# A minibinder against a clostridial nucleotidyltransferase domain

The target was a polymerase beta nucleotidyltransferase domain-containing protein from Clostridia.

Target sequence: MIKGKKIIVEGNERLLEYLKKNNNILLATVFGSYVDGSFDYRFSDIDIALLFKKHISLLDEATIMSILSDILNFEKVDLLNLNKANFILRYKAVVKGKILYESDPELKDNYIESILNSYRLHYYRYKKMQNEFLQNIGG

Starting binder sequence: SEEEEEAELELRRRRRRFNFVKRKLRAIRNGESGEPYTEEEQQEGERYYAAFYAFAKAYRASKSQ

The two are predicted to dock like this:
């Protein structure tokens, strides 16, 4: 609906410079409504996911998120810490998202492979439990 | 003025961080978190929440003069 307002995430030079300079960031993606075509700047967050070499604290995440908001000149930026994310969020953020930065293409490829394997395994078990639950309440 | 603009920017940045921490802690309390933060991280976030609340209270008081 809102026409003309565009927040540049892919190809944003300031964002890429920040990501490259931070030795602790191994991978960055954008995901969610920004990439699936449903983004509305009035209501939507820009969802950024980061994978770190060394784990960071919740307060450090908040600081990084605030820096990203400044770089993008947009208040509704959210940060997903991939080191802590469950398999559903990792799949959504990395496989369904768009890669903004990677420090090492092989590391990225291996990470994606690990996500796909984890998703297949956990999705199977999730569907099995869901079917068993529905059978128990369907009666 | 420049001083007022800088103060408002700093307040905005502090509010961003506060809101981020609040969202993460609320998701944990509601059983909705996909990011299992440790108990130590949760306690640190609660202290940060309290500190921001105190800051915001003092800031409002200073502006009422």
């Amino acid at each position: 609906m809102i026409k003309g307002k565009k927040i540049i995430v892919e190809g944003n030079e300031r964002l890429l410079e920040y990501l490259k300079k931070n030795n602790n960031i191994l991978l960055a993606t954008v995901f969610g409504s920004y990439v699936d075509g449903s983004f509305d700047y009035r209501f939507s967050d820009i969802d950024i996911a980061l994978l770190f070499k060394k784990h960071i604290s919740l307060l450090d995440e908040a600081t990084i998120m605030s820096i990203l908001s400044d770089i993008l000149n947009f208040e509704k930026v959210d940060l997903l810490n991939l080191n802590k994310a469950n398999f559903i969020l990792r799949y959504k953020a990395v496989v369904k998202g768009k890669i903004l930065y990677e420090s090492d293409p092989e590391l990225k490829d291996n990470y994606i492979e690990s996500i796909l394997n984890s998703y297949r395994l956990h999705y199977y078990r999730y569907k099995k439990m869901q079917n068993e639950f529905l059978q128990n309440i369907g009666g | 003025s420049e001083e007022e603009e800088e103060a408002e920017l700093e307040l905005r940045r502090r509010r961003r961080r506060f809101n981020f921490v609040k969202r993460k802690l609320r998701a944990i309390r509601n059983g909705e978190s996909g990011e299992p933060y440790t108990e130590e991280e949760q306690q640190e976030g609660e202290r940060y929440y309290a500190a921001f609340y105190a800051f915001a209270k003092a800031y409002r008081a200073s502006k009422s003069q």

Binding was never measured: every structure and outcome described here is a computed prediction.

## The first helix and the connecting loop

The first candidate paired p.Val21Leu, in the binder's first helix, with p.Glu35Gln, in its loop, and was expected to be a weaker binder than the starting design. Leu21 reached beyond the target's Leu58 to Leu59 and Ala62, but neighbouring Phe20 lost touch with Leu58. Gln35 removed a negative charge near the target's Glu61, yet gave up a hydrogen bond to the Asn81 backbone. Either substitution could have been responsible.

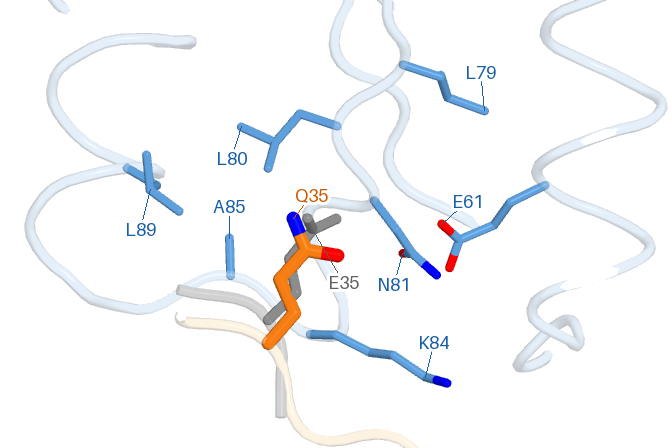
The p.Glu35Gln site near Glu61, Leu80, Asn81 and Lys84, with the old side chain gray, the new one orange and target residues blue. In every panel, a dashed line is a polar contact in that particular model; the text goes by what most predictions agree on, which may be fewer bonds.

Combining p.Arg16His and p.Arg23Gln in the first helix put the next candidate far behind in the prediction. Arg16 had hydrogen-bonded to the target's Ser66 and formed salt bridges with Asp70 and Glu75, while Arg23 had paired with Asp78. The variant could not be placed reliably, leaving the cause unresolved.

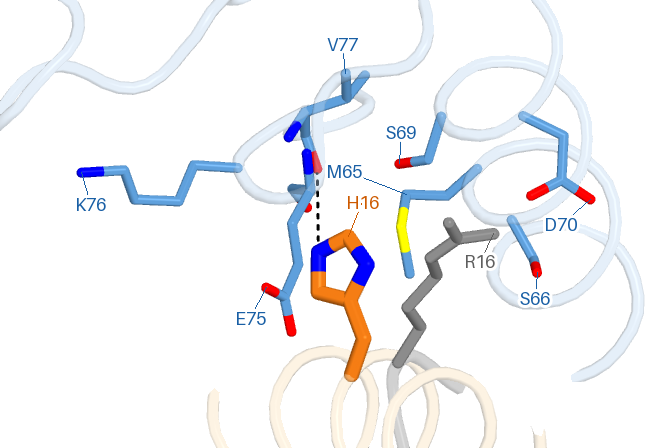
The p.Arg16His site with the target's Ser66, Ser69, Asp70 and Glu75.

With p.Arg17Ile, in the same helix, predicted binding was about unchanged. Isoleucine kept arginine's contacts with the target's Ala62 and Ser66 and added Thr63, suggesting that this position needed no charge.

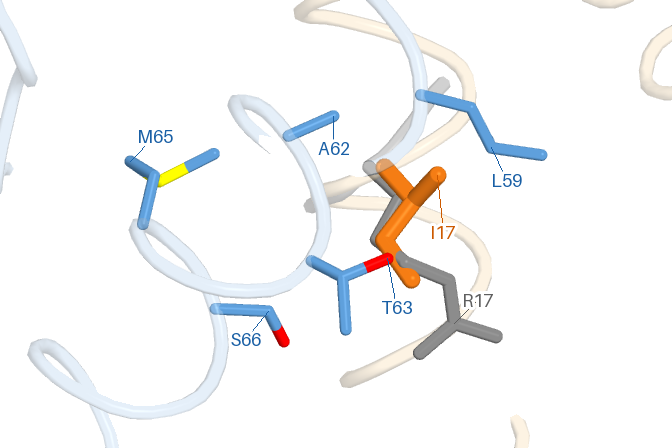
The p.Arg17Ile site beside the target's Ala62, Thr63 and Ser66.

The candidate carrying p.Lys24Asp was expected to be a much weaker binder and had no dependable binding mode. Lys24 had rested against the target's Leu58 and hydrogen-bonded to the Leu79 backbone. Aspartate is short, cannot donate that bond, and probably brought an unwelcome negative charge near the target's Glu61 and Asp78.

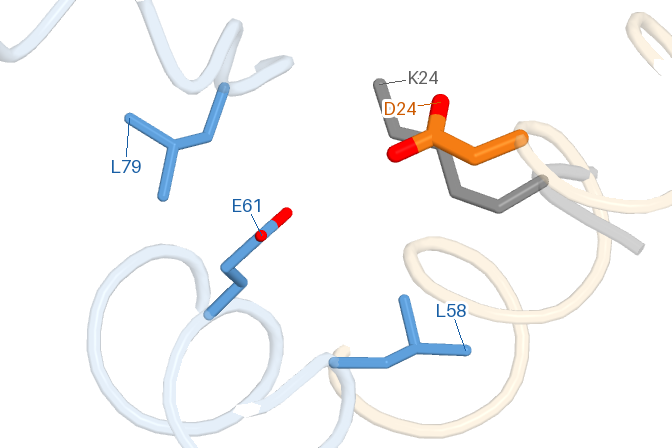
The p.Lys24Asp variant laid onto the earlier pose, near the target's Leu58, Glu61 and Leu79.

Pairing p.Arg17Ile with p.Arg47Glu, in the second helix, left the prediction level with the starting design. Ile17 lay against the target's Ala62 and Thr63. Position 47 made no lasting target contact with either charge, which may explain why the reversal was tolerated.

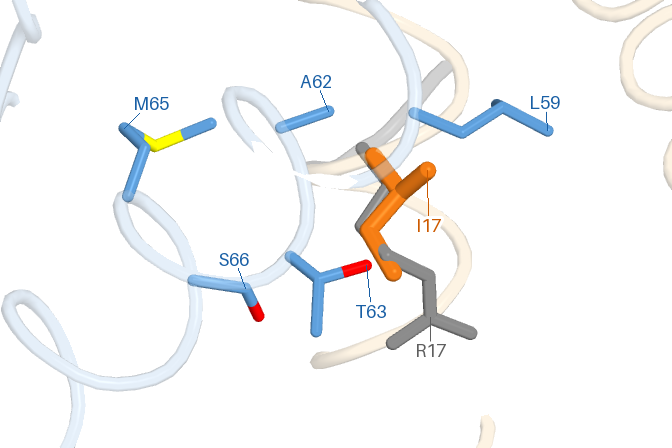
The p.Arg17Ile site facing the target's Ala62 and Thr63.

Together, p.Arg13Leu in the first helix and p.Gly34Glu in the loop came out far behind in the prediction, with no trustworthy pose. Leucine could not reproduce Arg13's salt bridge to the target's Asp70. Gly34 had made a backbone hydrogen bond with the target's Asn86, possibly using a conformation that other residues adopt poorly. Their separate effects remained unknown.

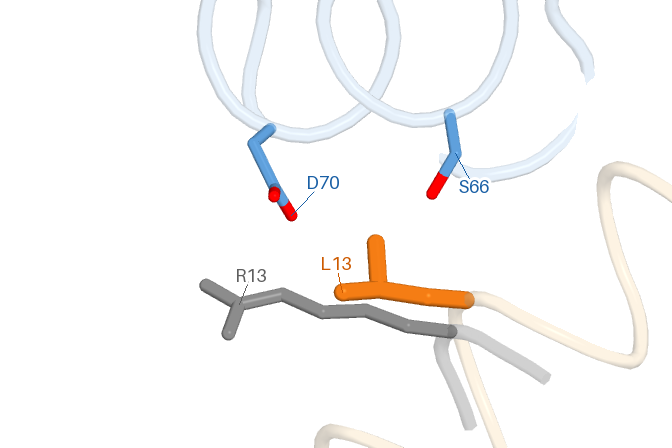
The p.Arg13Leu variant laid onto the earlier pose, beside the target's Ser66 and Asp70.

## Around the target's Leu58, Leu59 and Lys84

The second-helix substitutions p.Glu44Leu and p.Tyr48Trp were expected to give a weaker binder. Both positions touched the target's Leu59 before and after, so the greasier pair found no new partners. The contacts did not explain the decline.

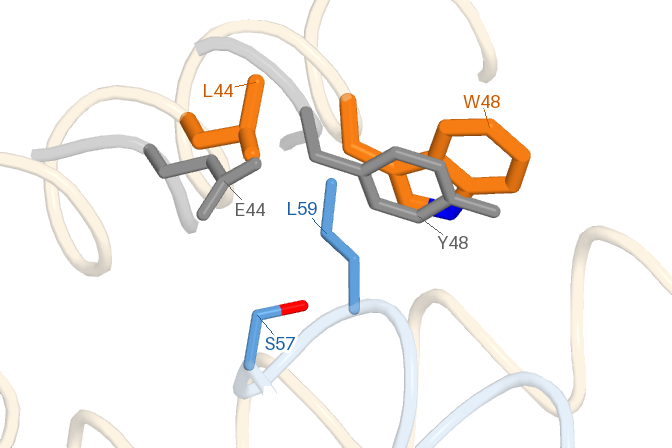
The p.Glu44Leu and p.Tyr48Trp sites by the target's Ser57 and Leu59.

Back in the first helix, p.Lys24Arg made little difference to the prediction. Arginine preserved the contact with the target's Leu58 and the hydrogen bond to the Leu79 backbone, and added a salt bridge with Asp78. Either long, positive side chain apparently served, and the starting design remained the best design so far.

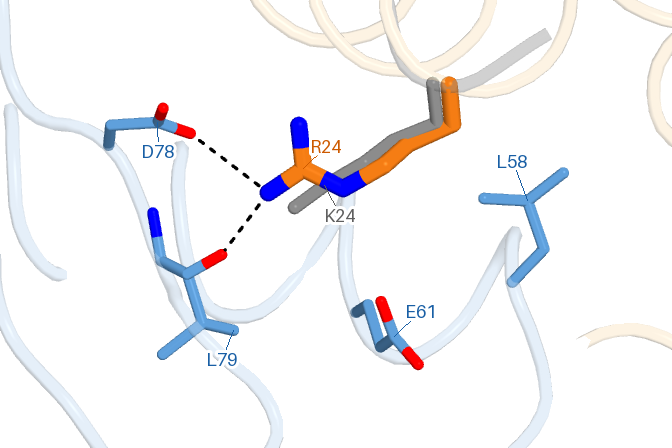
The p.Lys24Arg site among the target's Leu58, Glu61, Asp78 and Leu79.

A candidate with p.Pro36Glu in the loop and p.Gly45Ala in the second helix came out far ahead in the prediction. Pro36 had simply leaned on the target's Lys84, whereas Glu36 made a backbone-to-backbone hydrogen bond with it. Unlike proline, glutamate has a backbone NH to donate. Ala45 brushed the target's Leu58 and Leu59, where glycine had made no stable contact, and may also have steadied the helix. Neither substitution was tested alone, and both were carried forward in the new best design so far.

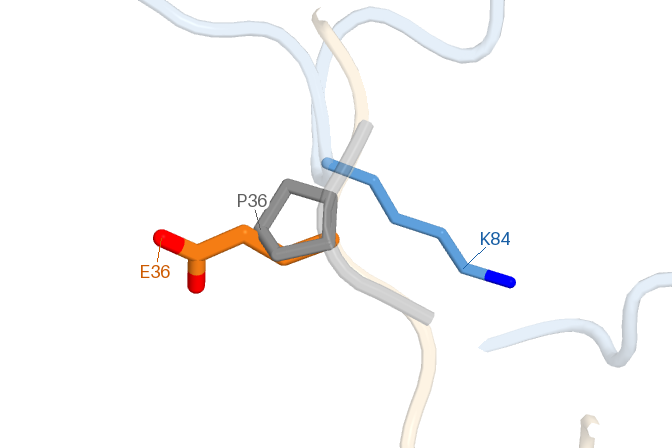
The p.Pro36Glu site next to the target's Lys84.

On that background, p.Arg17Lys was expected to bind about equally well. Lysine met the target's Ala62 and Thr63 just as arginine now did, again suggesting a tolerant first-helix position.

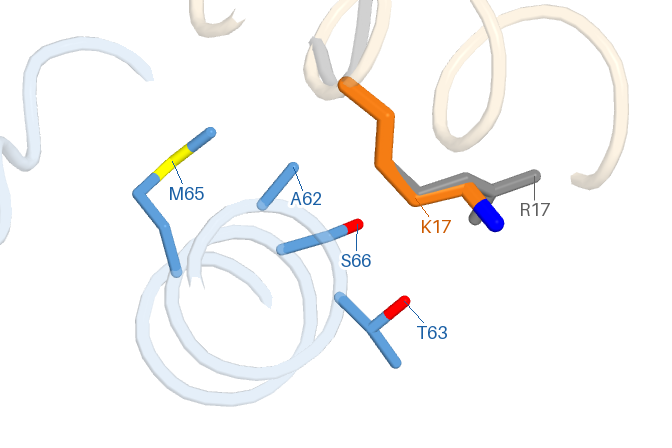
The p.Arg17Lys site with the target's Ala62, Thr63 and Ser66.

The pair p.Glu36Gln and p.Ala45Leu fell behind the best design so far in the prediction. Gln36 retained the backbone bond to the target's Lys84, and Leu45 settled against Leu58, but the binder's Tyr37 lost its hydrogen bond to the target's Glu61. Crowding by leucine, or the loss of a negative charge near Lys84, might have been the cause.

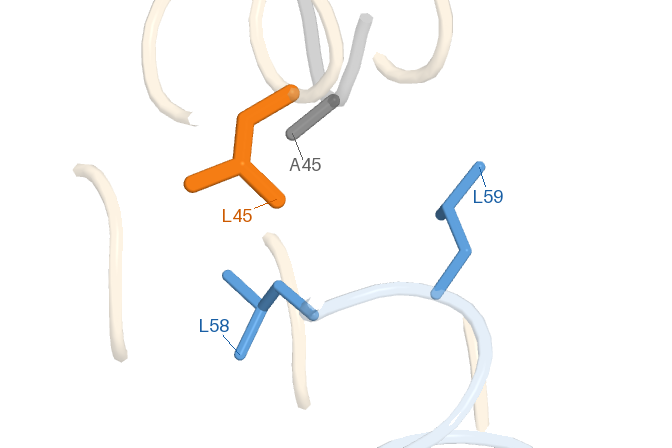
The p.Ala45Leu site against the target's Leu58 and Leu59.

## The acidic rim and the binder's flanks

Predicted binding held roughly steady with p.Arg16Ala in the first helix and p.Glu35Gln in the loop. Ala16 still touched the target's Ser66, but lost arginine's hydrogen bonds and its salt bridges to Asp70 and Glu75. Gln35 kept glutamate's contacts with Leu80, Asn81 and Lys84. Arg16's extensive network therefore appeared dispensable in this setting.

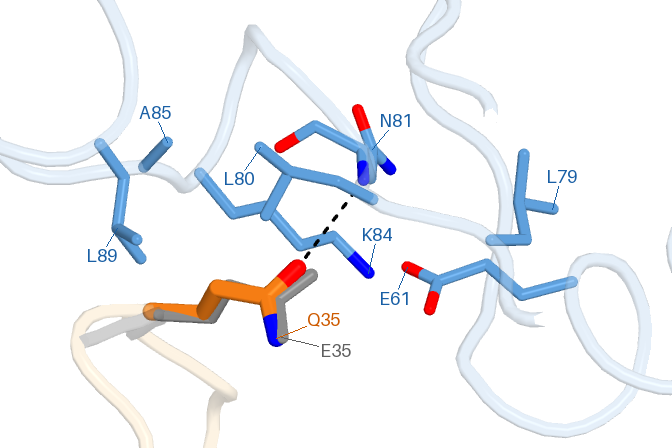
The p.Glu35Gln site beside the target's Leu80, Asn81 and Lys84.

The first-helix substitution p.Arg23Met also came out level in the prediction. The salt bridge to the target's Asp78 disappeared, and methionine found no regular partner. Exposed ion pairs often contribute little because water competes for both charges, which may have applied here.

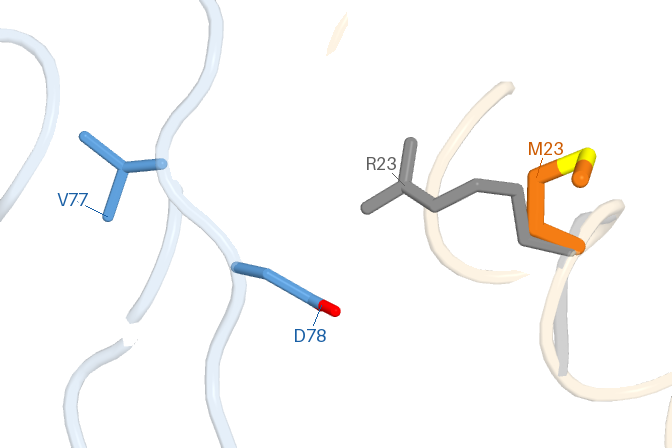
The p.Arg23Met site near the target's Val77 and Asp78.

Introducing p.Leu9Met in the first helix with p.Tyr37Leu in the loop was expected to produce a far weaker binder, whose position on the target was uncertain. Leu9 had only grazed the target's Asp70. Tyr37 had nestled against Leu58, Glu61 and Lys84 and hydrogen-bonded to Glu61. Losing its ring and hydroxyl was the likelier cause, although the pairing prevented proof.

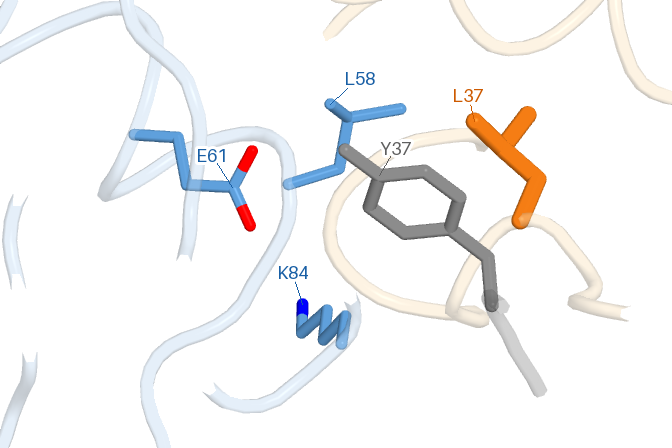
The p.Tyr37Leu variant laid onto the earlier pose, among the target's Leu58, Glu61 and Lys84.

With p.Tyr49Lys, in the second helix, the candidate came out ahead in the prediction and became the best design so far. Neither tyrosine nor lysine held a target contact. The binder's distant Arg12 regained a salt bridge with the target's Glu75, but the contacts offered no direct explanation for the gain.

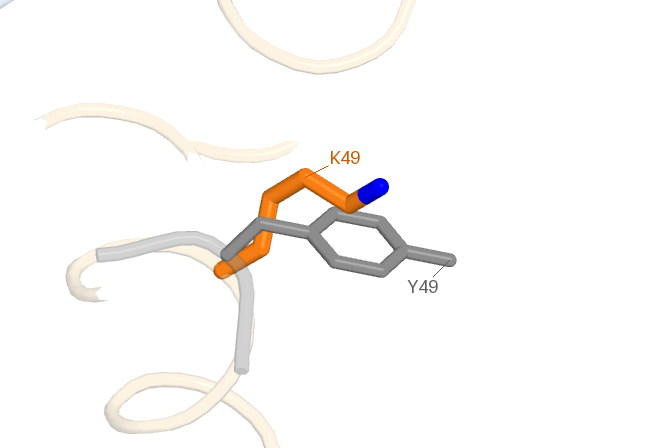
The p.Tyr49Lys site, with no target residue close enough to be drawn.

Added to that design, p.Glu35Gln alone left the predicted strength essentially the same. Gln35 removed the like charge near the target's Glu61 and touched Ala85 as well as Leu80 and Lys84, but lost the hydrogen bond to the Asn81 backbone. These effects may have cancelled, and Glu35 was retained.

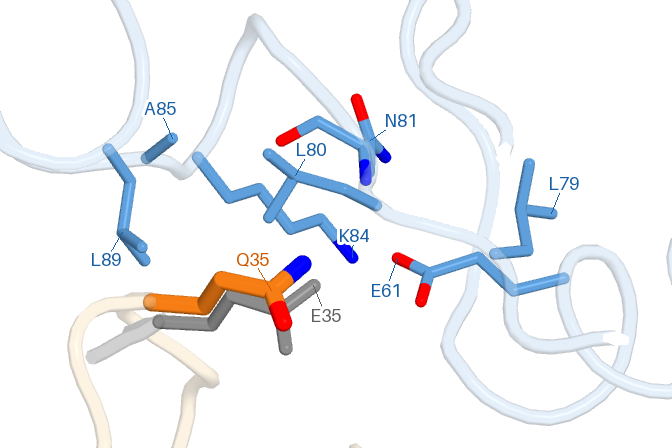
The p.Glu35Gln site with the target's Glu61, Asn81, Lys84 and Ala85.

## What the target asked of a binder

The best design overall carried p.Pro36Glu, p.Gly45Ala and p.Tyr49Lys. It had a confidently modelled interface and was expected to be a much stronger binder than the starting design.

Final binder sequence: SEEEEEAELELRRRRRRFNFVKRKLRAIRNGESGEEYTEEEQQEAERYKAAFYAFAKAYRASKSQ

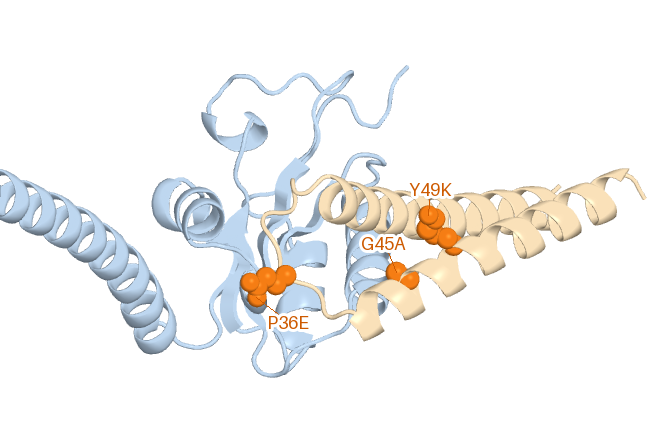
The final complex, with the target pale blue, the binder pale orange and the side chains that differ from the start as orange spheres.

The predictions favored a binder that enclosed the target's Leu58 and followed the backbone from Leu79 to Asn86. The binder's Phe20, never varied, covered Leu58, Glu61, Ala62, Met65 and Leu79. Around it, the preferred pattern was a long, positive side chain at binder position 24, tyrosine at 37, and a loop with Gly34 and Glu36 making backbone hydrogen bonds. Small alanine at 45 and lysine at the noncontacting position 49 completed it. Of these preferences, only those at 24 and 49 rested on single substitutions.

Binder positions 17, 23, 35 and 47 tolerated some change, as did 16 in one pairing, and adding or removing a salt bridge often mattered little. The predictions argued most clearly against aspartate at 24. With less certainty, since each came in a pair, they discouraged replacing Arg13, Gly34 or Tyr37, combining His16 with Gln23, and adding hydrophobic bulk at 21, 44, 45 or 48.